How does an antibody hold on to a helical surface where acids, amides and a histidine lie among exposed hydrophobic side chains? Covering the nonpolar groups is favorable, but each polar group stripped of water needs a new partner. This is the problem posed by the MI domain of human eukaryotic translation initiation factor 4 gamma 2.

The target sequence is: ELLKLTETVVTEYLNSGNANEAVNGVREMRAPKHFLPEMLSKVIILSLDRSDEDKEKASSLISLLKQEGIATSDNFMQAFLNVLDQCPKLEVDIPLVKSYLAQFAARAIISELVSISELAQPLE

The starting binder, an antibody Fv, is: VH: EVQLVQSGAEVKKPGSSVKVSCKASGYNALYIIIHWVRQAPGQGLEWIGEILPHSATTKYNQKFKDRATLTVDKSTSTAYMELSSLRSEDTAVYYCARPLGPFLLEGFAVWGQGTLVTVSS VL: DIQMTQSPSSVSASVGDRVTITCKASQSVYDTFAWYQQKPGKSPKLLIYKTSTLASGVPSRFSDSGSGTDFTLTISSLQPEDFATYFCQQDYSDTVTFGGGTKVEIK

Predicted complex (target, then binder):
Amino acid sequence: ELLKLTETVVTEYLNSGNANEAVNGVREMRAPKHFLPEMLSKVIILSLDRSDEDKEKASSLISLLKQEGIATSDNFMQAFLNVLDQCPKLEVDIPLVKSYLAQFAARAIISELVSISELAQPLE
Amino acid sequence: EVQLVQSGAEVKKPGSSVKVSCKASGYNALYIIIHWVRQAPGQGLEWIGEILPHSATTKYNQKFKDRATLTVDKSTSTAYMELSSLRSEDTAVYYCARPLGPFLLEGFAVWGQGTLVTVSS
Amino acid sequence: DIQMTQSPSSVSASVGDRVTITCKASQSVYDTFAWYQQKPGKSPKLLIYKTSTLASGVPSRFSDSGSGTDFTLTISSLQPEDFATYFCQQDYSDTVTFGGGTKVEIK
């Protein structure tokens, strides 16, 4: 149920670009804090077969959720590492997934969501 | 293969403290929450608290908040649970447990073997 | 805290019997629900998570039905290795809570 709500909120956001509605939708879910890593993983995964512009929208939503105090750096790292672990499976349908994840990592560093040192070990 | 290996059984006197260790394996262990659960003889499971190793962020069951301390040594991938002011009702097997990943919906898939703590005079 | 009321507290059953165990949460826990099996002297073993997903290596005779507040574990044909104690769990709230347990014993 929480995953279905997440998919609805994220898909509507990627289609519309309305960040304020997306943040409100996340707040209205009233999801437990431990669901946030899974929510953020869905933001990344749902963007992977979409345009480069939609992937940038996904990164922007993640940064905004951090700015609004809803998500943390640890939540992003938990989500990112989980998606990275799924790469063998994801590569079947999305051959460039590793390149896309590198771009998500870069955008997270630029927006100060995470530091370079936190990402160095997983990318080796 | 993820494994959690705990320290050995302990016998303690009332009023003392115990510190149980839980050594974890796995590349991503720093971002996966470690939970602590106890089970008194013939009784059910009781959650003590959790710790995220990377940030050392903790949550505690309110029942244990004043007596339990969860810590982690990141260099050895070892989590610790310390319980102070022991009483006879603290006699239990203490487990560490974790999910396979960081997600709430994955359940506690990996459990340590348990550490019996006996509190007696 | 979310209370998990598990029933019955024990079941006396024979090999081949269908066994059902219920668990009721004091408020909705959505899909953040799991079942564990524990044999004497052993650590708990995850059976079912995300309400209805079987953990790796768990036989298909185990299933769960329900949602939100009411959950039922079913063992469709009890085997000798299934004599154990079963616990439900929620992890929706800030405090993880378990049901009181159901001991499945040989008749």
């Amino acid at each position: 149920e929480l995953l279905k709500l997440t998919e609805t909120v994220v898909t509507e956001y990627l289609n519309s670009g309305n960040a304020n509605e997306a943040v409100n939708g996340v707040r209205e879910m009233r999801a437990p804090k431990h669901f946030l890593p899974e929510m953020l993983s869905k933001v990344i995964i749902l963007s992977l077969d979409r345009s480069d512009e939609d992937k940038e929208k996904a990164s922007s939503l993640i940064s905004l959720l951090k700015q609004e105090g809803i998500a943390t750096s640890d939540n992003f790292m938990q989500a990112f590492l989980n998606v990275l672990d799924q790469c063998p499976k994801l590569e079947v349908d999305i051959p460039l997934v590793k390149s896309y994840l590198a771009q998500f990592a870069a955008r997270a560093i630029i927006s100060e969501l995470v530091s370079i040192s936190e990402l160095a070990q997983p990318l080796e | 293969e993820v494994q959690l290996v705990q320290s050995g059984a302990e016998v303690k006197k009332p009023g003392s403290s115990v510190k149980v260790s839980c050594k974890a394996s796995g590349y991503n262990a720093l971002y996966i929450i470690i939970h602590w659960v106890r089970q008194a003889p013939g009784q059910g499971l009781e959650w003590i608290g959790e710790i995220l190793p990377h940030s050392a962020t903790t949550k505690y069951n309110q029942k244990f908040k004043d007596r339990a301390t969860l810590t982690v040594d990141k260099s050895t991938s070892t989590a610790y649970m310390e319980l102070s002011s022991l009483r006879s009702e603290d006699t239990a097997v203490y487990y560490c447990a974790r999910p396979l990943g960081p997600f709430l919906l994955e359940g506690f898939a990996v459990w340590g073997q348990g550490t019996l703590v006996t509190v007696s005079s | 805290d979310i209370q998990m009321t598990q029933s019955p507290s024990s079941v006396s059953a024979s090999v081949g019997d269908r066994v059902t165990i219920t668990c009721k949460a004091s408020q909705s826990v959505y899909d953040t629900f799991a079942w564990y099996q524990q044999k004497p002297g052993k650590s708990p073993k995850l059976l079912i998570y995300k309400t209805s997903t079987l953990a790796s290596g768990v036989p298909s005779r185990f299933s769960d039905s329900g949602s939100g507040t009411d959950f039922t574990l079913t063992i469709s044909s009890l085997q000798p290795e299934d004599f154990a104690t079963y616990f439900c769990q929620q992890d929706y709230s800030d405090t993880v809570t378990f049901g009181g347990g159901t001991k499945v014993e040989i008749k």

All structures and outcomes here are computed rather than measured, and real binding may differ. Numbering runs sequentially along each chain and follows no antibody scheme. Each step is compared with the working design, the best variant so far.

Step 1 combines heavy-chain Y27A with light-chain Y30K and D31R, and is predicted to weaken binding greatly. Beforehand, in CDR-L1, light-chain Y30 rests against target E1 and L2, and light-chain D31 hydrogen-bonds to the backbone of target E1. Heavy-chain Y27 only grazes target P122. Positive charges near a glutamate might seem attractive, but the variant cannot be placed reliably on the target, so its contacts are unknown.

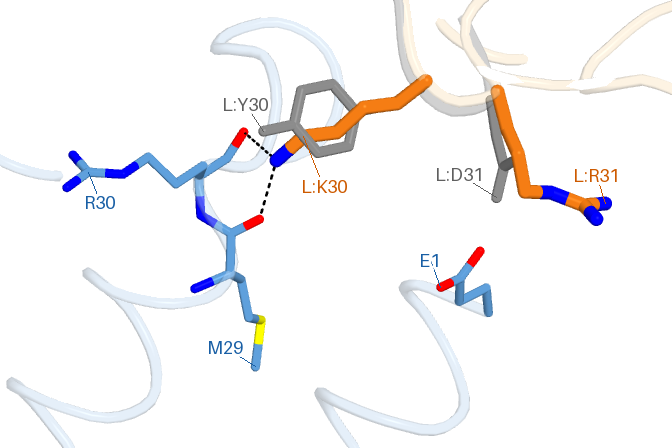
Light-chain Y30K and D31R near target E1, M29 and R30, with the old binder laid onto the new pose, old side chains gray, new ones orange and target residues blue. Here and below, any dashes link polar atoms that lie close in one sampled model; the text counts only contacts that most of the models share.

For step 2, heavy-chain E50L, H54K, F103L and L105A, the predicted outcome is a large loss of affinity. In CDR-H2, the original glutamate and histidine hydrogen-bond to target H34 and D74, respectively. In CDR-H3, the phenylalanine covers target P37, E38, S41 and N82, and the leucine meets target L3. No dependable complex emerges, and with polar and nonpolar contacts altered together, no single replacement can be blamed.

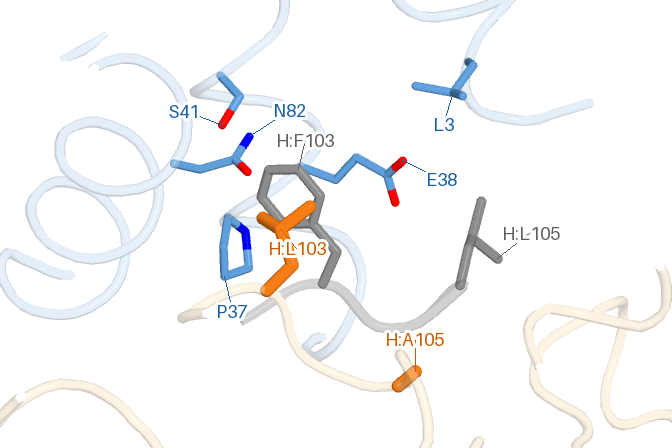
Heavy-chain F103L and L105A beside target L3, P37, E38, S41 and N82.

Given heavy-chain N28L, I33P, F103S and L104Y in step 3, the binder is expected to bind less readily. Heavy-chain I33 and L104 originally both touch target H34, the leucine also reaching P32 and F35. Disturbing that patch while removing the neighboring phenyl ring may be too much, although the new arrangement is uncertain.

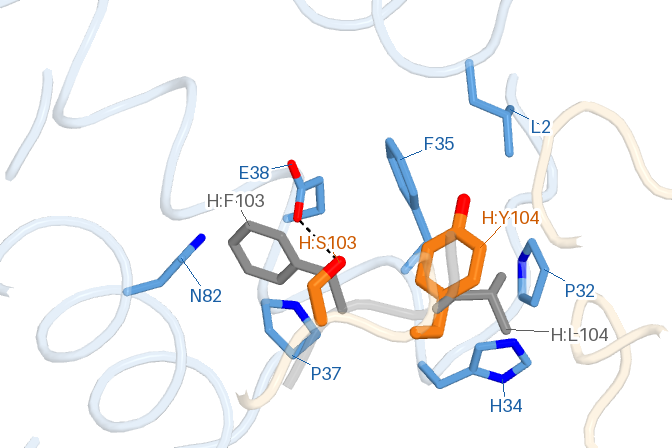
Heavy-chain L104Y and F103S with target P32, H34, F35, P37, E38 and N82.

With heavy-chain E50S alone in place in step 4, predicted binding is weaker than for the working design. The glutamate lies against target H34 and hydrogen-bonds to it. Serine is shorter and uncharged, so it plausibly leaves the imidazole without a good partner, though there is no trustworthy pose to confirm this.

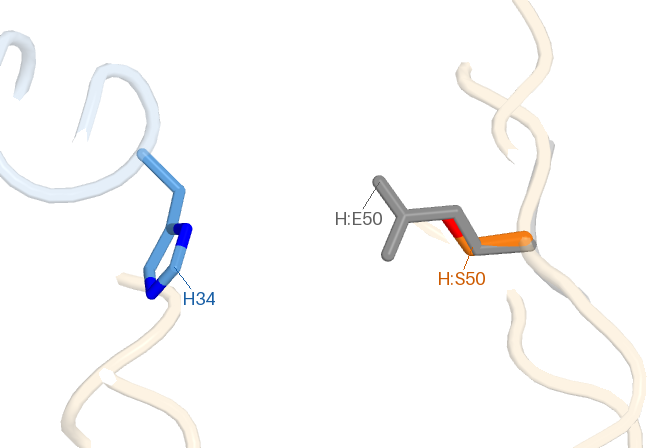
Heavy-chain E50S beside target H34.

The step 5 replacements, heavy-chain Y31K and F103T with light-chain Y30R, sharply reduce computed affinity. Heavy-chain Y31, in CDR-H1, normally lies across target M77, Q78 and L81 and makes a backbone hydrogen bond to Q78. Three aromatic rings leave the interface at once, which probably costs much packing, and the modelled binder finds no clear position.

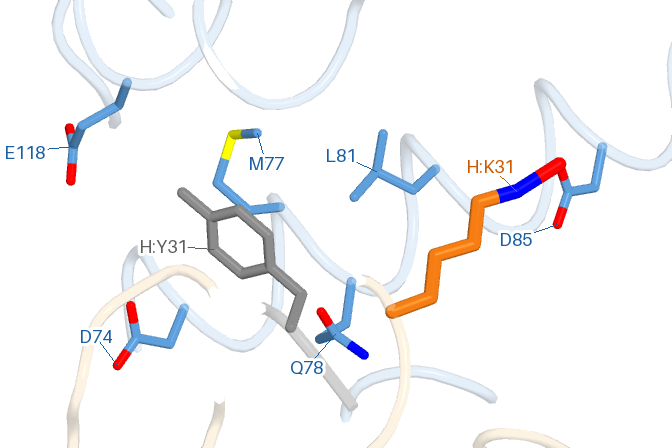
Heavy-chain Y31K among target D74, M77, Q78, L81, D85 and E118.

Step 6, heavy-chain Y31N and F103S with light-chain Y92W, is predicted to weaken binding severely. The same two heavy-chain rings disappear. Light-chain Y92, in CDR-L3, sits on target P32 and hydrogen-bonds to the backbone of target R30, and tryptophan lacks its hydroxyl. Any of these losses could matter, and the resulting geometry is unresolved.

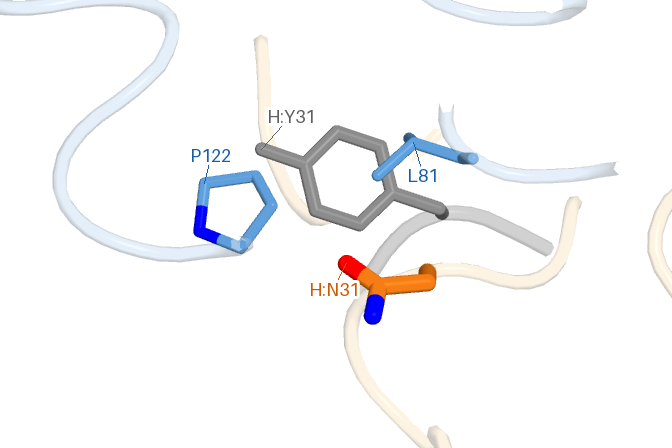
Heavy-chain Y31N with target L81 and P122, the old binder laid onto the new pose.

For step 7, heavy-chain N28I, L52E and L105N, the prediction is essentially no change in affinity. Heavy-chain position 28 makes no lasting contact either way. Heavy-chain E52 exchanges packing against target D74 for a like charge beside it, but hydrogen-bonds to target Q78. Heavy-chain N105 leaves target L3 and bonds to E38. Meanwhile, target H34 loses heavy-chain E50 and gains a backbone hydrogen bond with light-chain Y92. Gains and losses appear to cancel, and the replacements are not kept.

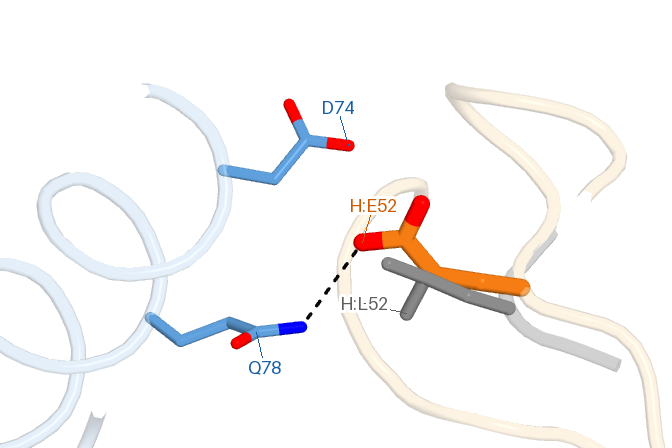
Heavy-chain L52E beside target D74 and Q78.

Carrying heavy-chain Y27M, E50N, L52Y and F103E in step 8, the binder is expected to bind far less readily. Target H34 loses its glutamate partner, and a carboxylate replaces the ring that lay against target E38. Charge repulsion is a reasonable suspicion, but four changes and an unreliable structure leave it unproven.

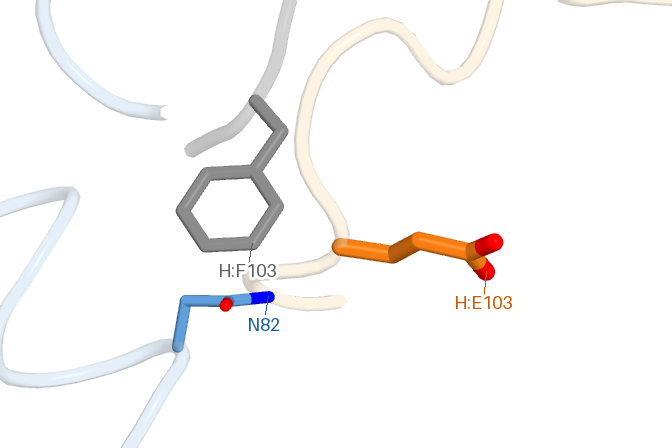
Heavy-chain F103E near target N82, the old binder laid onto the new pose.

With only heavy-chain L105Y in place in step 9, modelled binding is weaker than for the working design. The leucine makes a simple hydrophobic contact with target L3. The bulkier tyrosine may not fit CDR-H3 as it stands, though no convincing pose shows why.

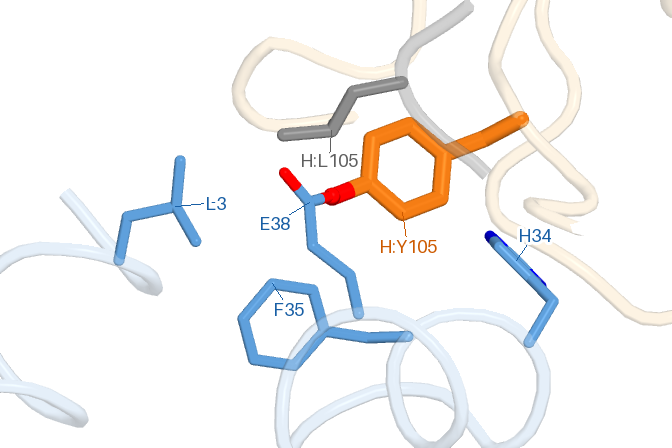
Heavy-chain L105Y with target L3, H34, F35 and E38.

The step 10 replacement, heavy-chain L104Y, is about neutral for predicted affinity. Tyrosine keeps the contacts with target H34 and F35 but gives up P32. Target H34 parts from heavy-chain E50 and K59 and gains a backbone hydrogen bond with light-chain D91, while heavy-chain Y27 bonds to target D85. As in step 7, the histidine seems able to change partners at little cost. The working design stays as it is.

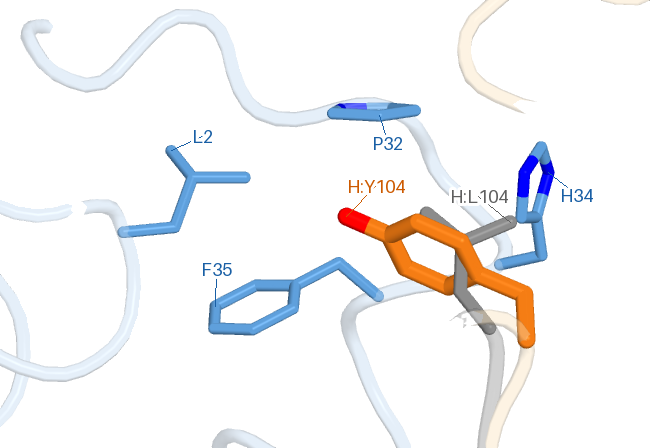
Heavy-chain L104Y beside target L2, P32, H34 and F35.

In step 11, heavy-chain I33T is predicted to leave binding about unchanged. The isoleucine touches target H34, whereas threonine merely brushes target Q78. Heavy-chain K59 and L104 also lose some packing, perhaps offset by new contacts that include a hydrogen bond between light-chain D91 and target H34. The starting sequence remains the working design.

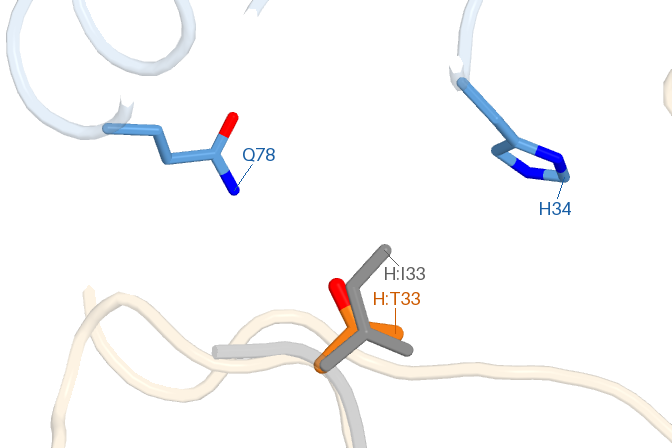
Heavy-chain I33T with target H34 and Q78.

For step 12, heavy-chain S55F and F103L with light-chain Y30P, the predicted outcome is a gain of affinity. Heavy-chain F55 trades a hydrogen bond to target D74 for packing across S73, D74 and E118. Heavy-chain L103 retains target P37, E38 and N82, while light-chain P30 only skims target E1 and L2.

Nearby, heavy-chain P102 now reaches target L81 and heavy-chain L104 reaches target P37 and Q78, although heavy-chain Y31 lets go of Q78. Heavy-chain L105 now lies against target H34 and F35. CDR-H3 may be seating better, but the credit cannot be divided. All three replacements enter the working design.

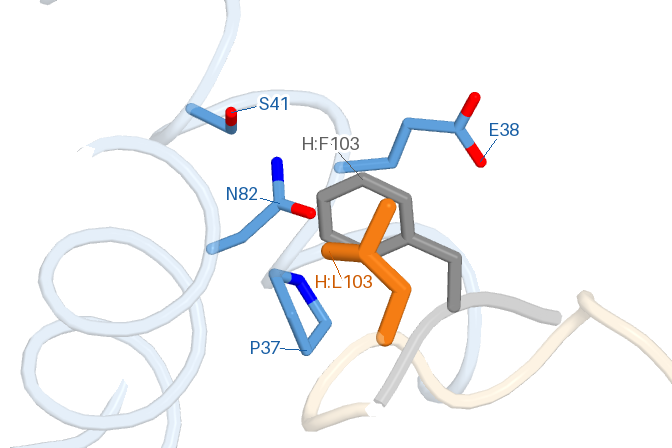
Heavy-chain F103L beside target P37, E38, S41 and N82.

Given heavy-chain F55S, T57S and L105Y in step 13, the modelled binder probably binds less readily. The restored serine regains its bond to target D74 but forfeits the ring's packing, and heavy-chain S57 loses a faint touch on the same aspartate. The tyrosine keeps target H34 and F35 and adds a hydrogen bond to the F35 backbone. Heavy-chain Y31 gains contacts, while heavy-chain L104 withdraws from target P37 and Q78. These mixed changes offer no clear explanation, and none of the replacements is carried forward.

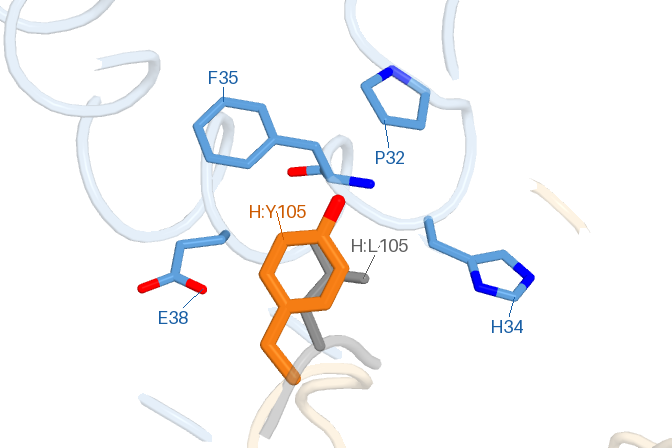
Heavy-chain L105Y with target P32, H34, F35 and E38.

With heavy-chain I33P, F55S, P102F and L105Y in place in step 14, predicted binding is stronger than for the working design. Heavy-chain position 33 has no stable contact before or after. Heavy-chain F102 meets target Q78, L81 and N82 as the proline did, but offers a broader nonpolar face. Heavy-chain Y105 covers target H34, F35 and E38 and hydrogen-bonds to E38. Heavy-chain S55 and H54 both bond to target D74, and heavy-chain Y31 recovers its backbone bond to target Q78.

Two of these replacements also appear in step 13, so the difference presumably lies in the new phenylalanine, the new proline or the retention of heavy-chain T57. All four are carried forward.

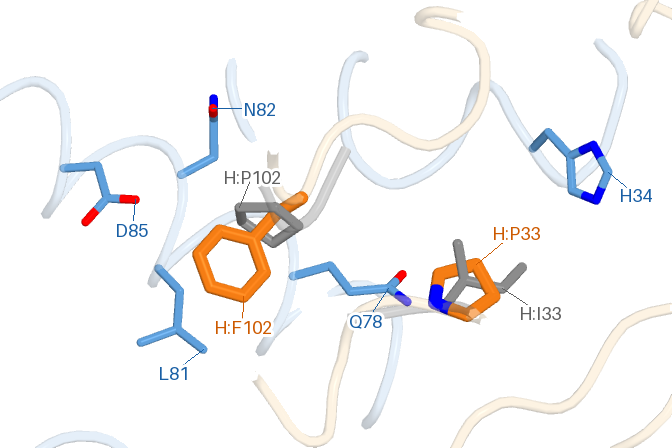
Heavy-chain P102F and I33P with target H34, Q78, L81, N82 and D85.

The step 15 replacement, heavy-chain L103N, greatly enhances predicted affinity. Leucine simply rests against target E38 and N82, whereas asparagine, of similar size, hydrogen-bonds to N82. An amide probably suits this polar spot because it can replace the hydrogen bonds of displaced water. Polarity alone may not suffice, since serine, threonine and glutamate here all belong to losing combinations. The gain comes despite heavy-chain H54 losing target D74 and E118, and despite target E38 losing a salt bridge with light-chain K50 and lying near heavy-chain E106. The replacement is kept.

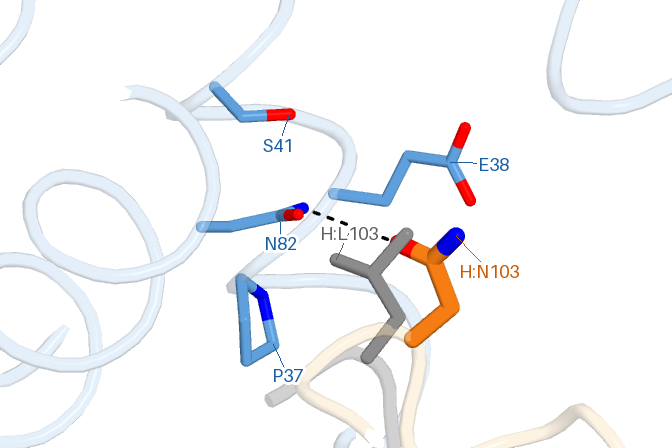
Heavy-chain L103N beside target P37, E38, S41 and N82.

This variant ranks best overall, with predicted binding far stronger than at the start. It carries heavy-chain I33P, P102F, F103N and L105Y, and light-chain Y30P.

Its sequence is: VH: EVQLVQSGAEVKKPGSSVKVSCKASGYNALYIPIHWVRQAPGQGLEWIGEILPHSATTKYNQKFKDRATLTVDKSTSTAYMELSSLRSEDTAVYYCARPLGFNLYEGFAVWGQGTLVTVSS VL: DIQMTQSPSSVSASVGDRVTITCKASQSVPDTFAWYQQKPGKSPKLLIYKTSTLASGVPSRFSDSGSGTDFTLTISSLQPEDFATYFCQQDYSDTVTFGGGTKVEIK

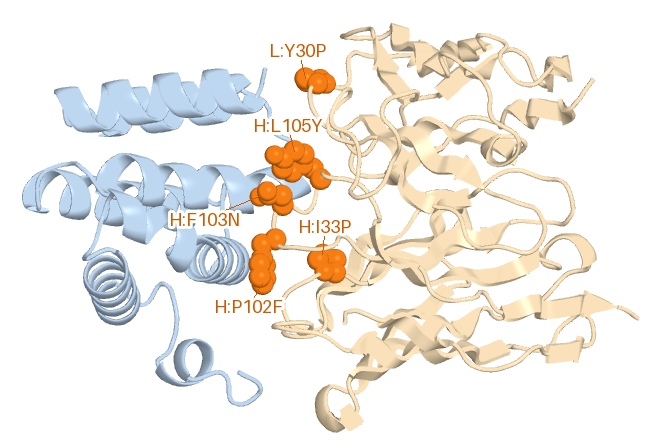
The final complex, with the target pale blue, the binder pale orange and side chains that differ from the start as orange spheres.

The predictions favor aromatic rings at heavy-chain 31 and 102 over the target helix bearing Q78 and L81, and, most clearly, an asparagine at heavy-chain 103 paired with target N82. Around target H34, they favor large hydrophobic or aromatic side chains at heavy-chain 104 and 105, together with hydrogen-bond partners such as heavy-chain E50 and light-chain D91. Heavy-chain L52 and S55 supply packing and a hydroxyl for target D74, while light-chain D31 and Y92 bond to the target backbone.

They disfavor shortening heavy-chain E50 to serine and stripping several interface rings at once. They also caution against installing tyrosine at heavy-chain 105 by itself: it lowers predicted affinity in the starting design, and joins an improved interface only alongside other replacements.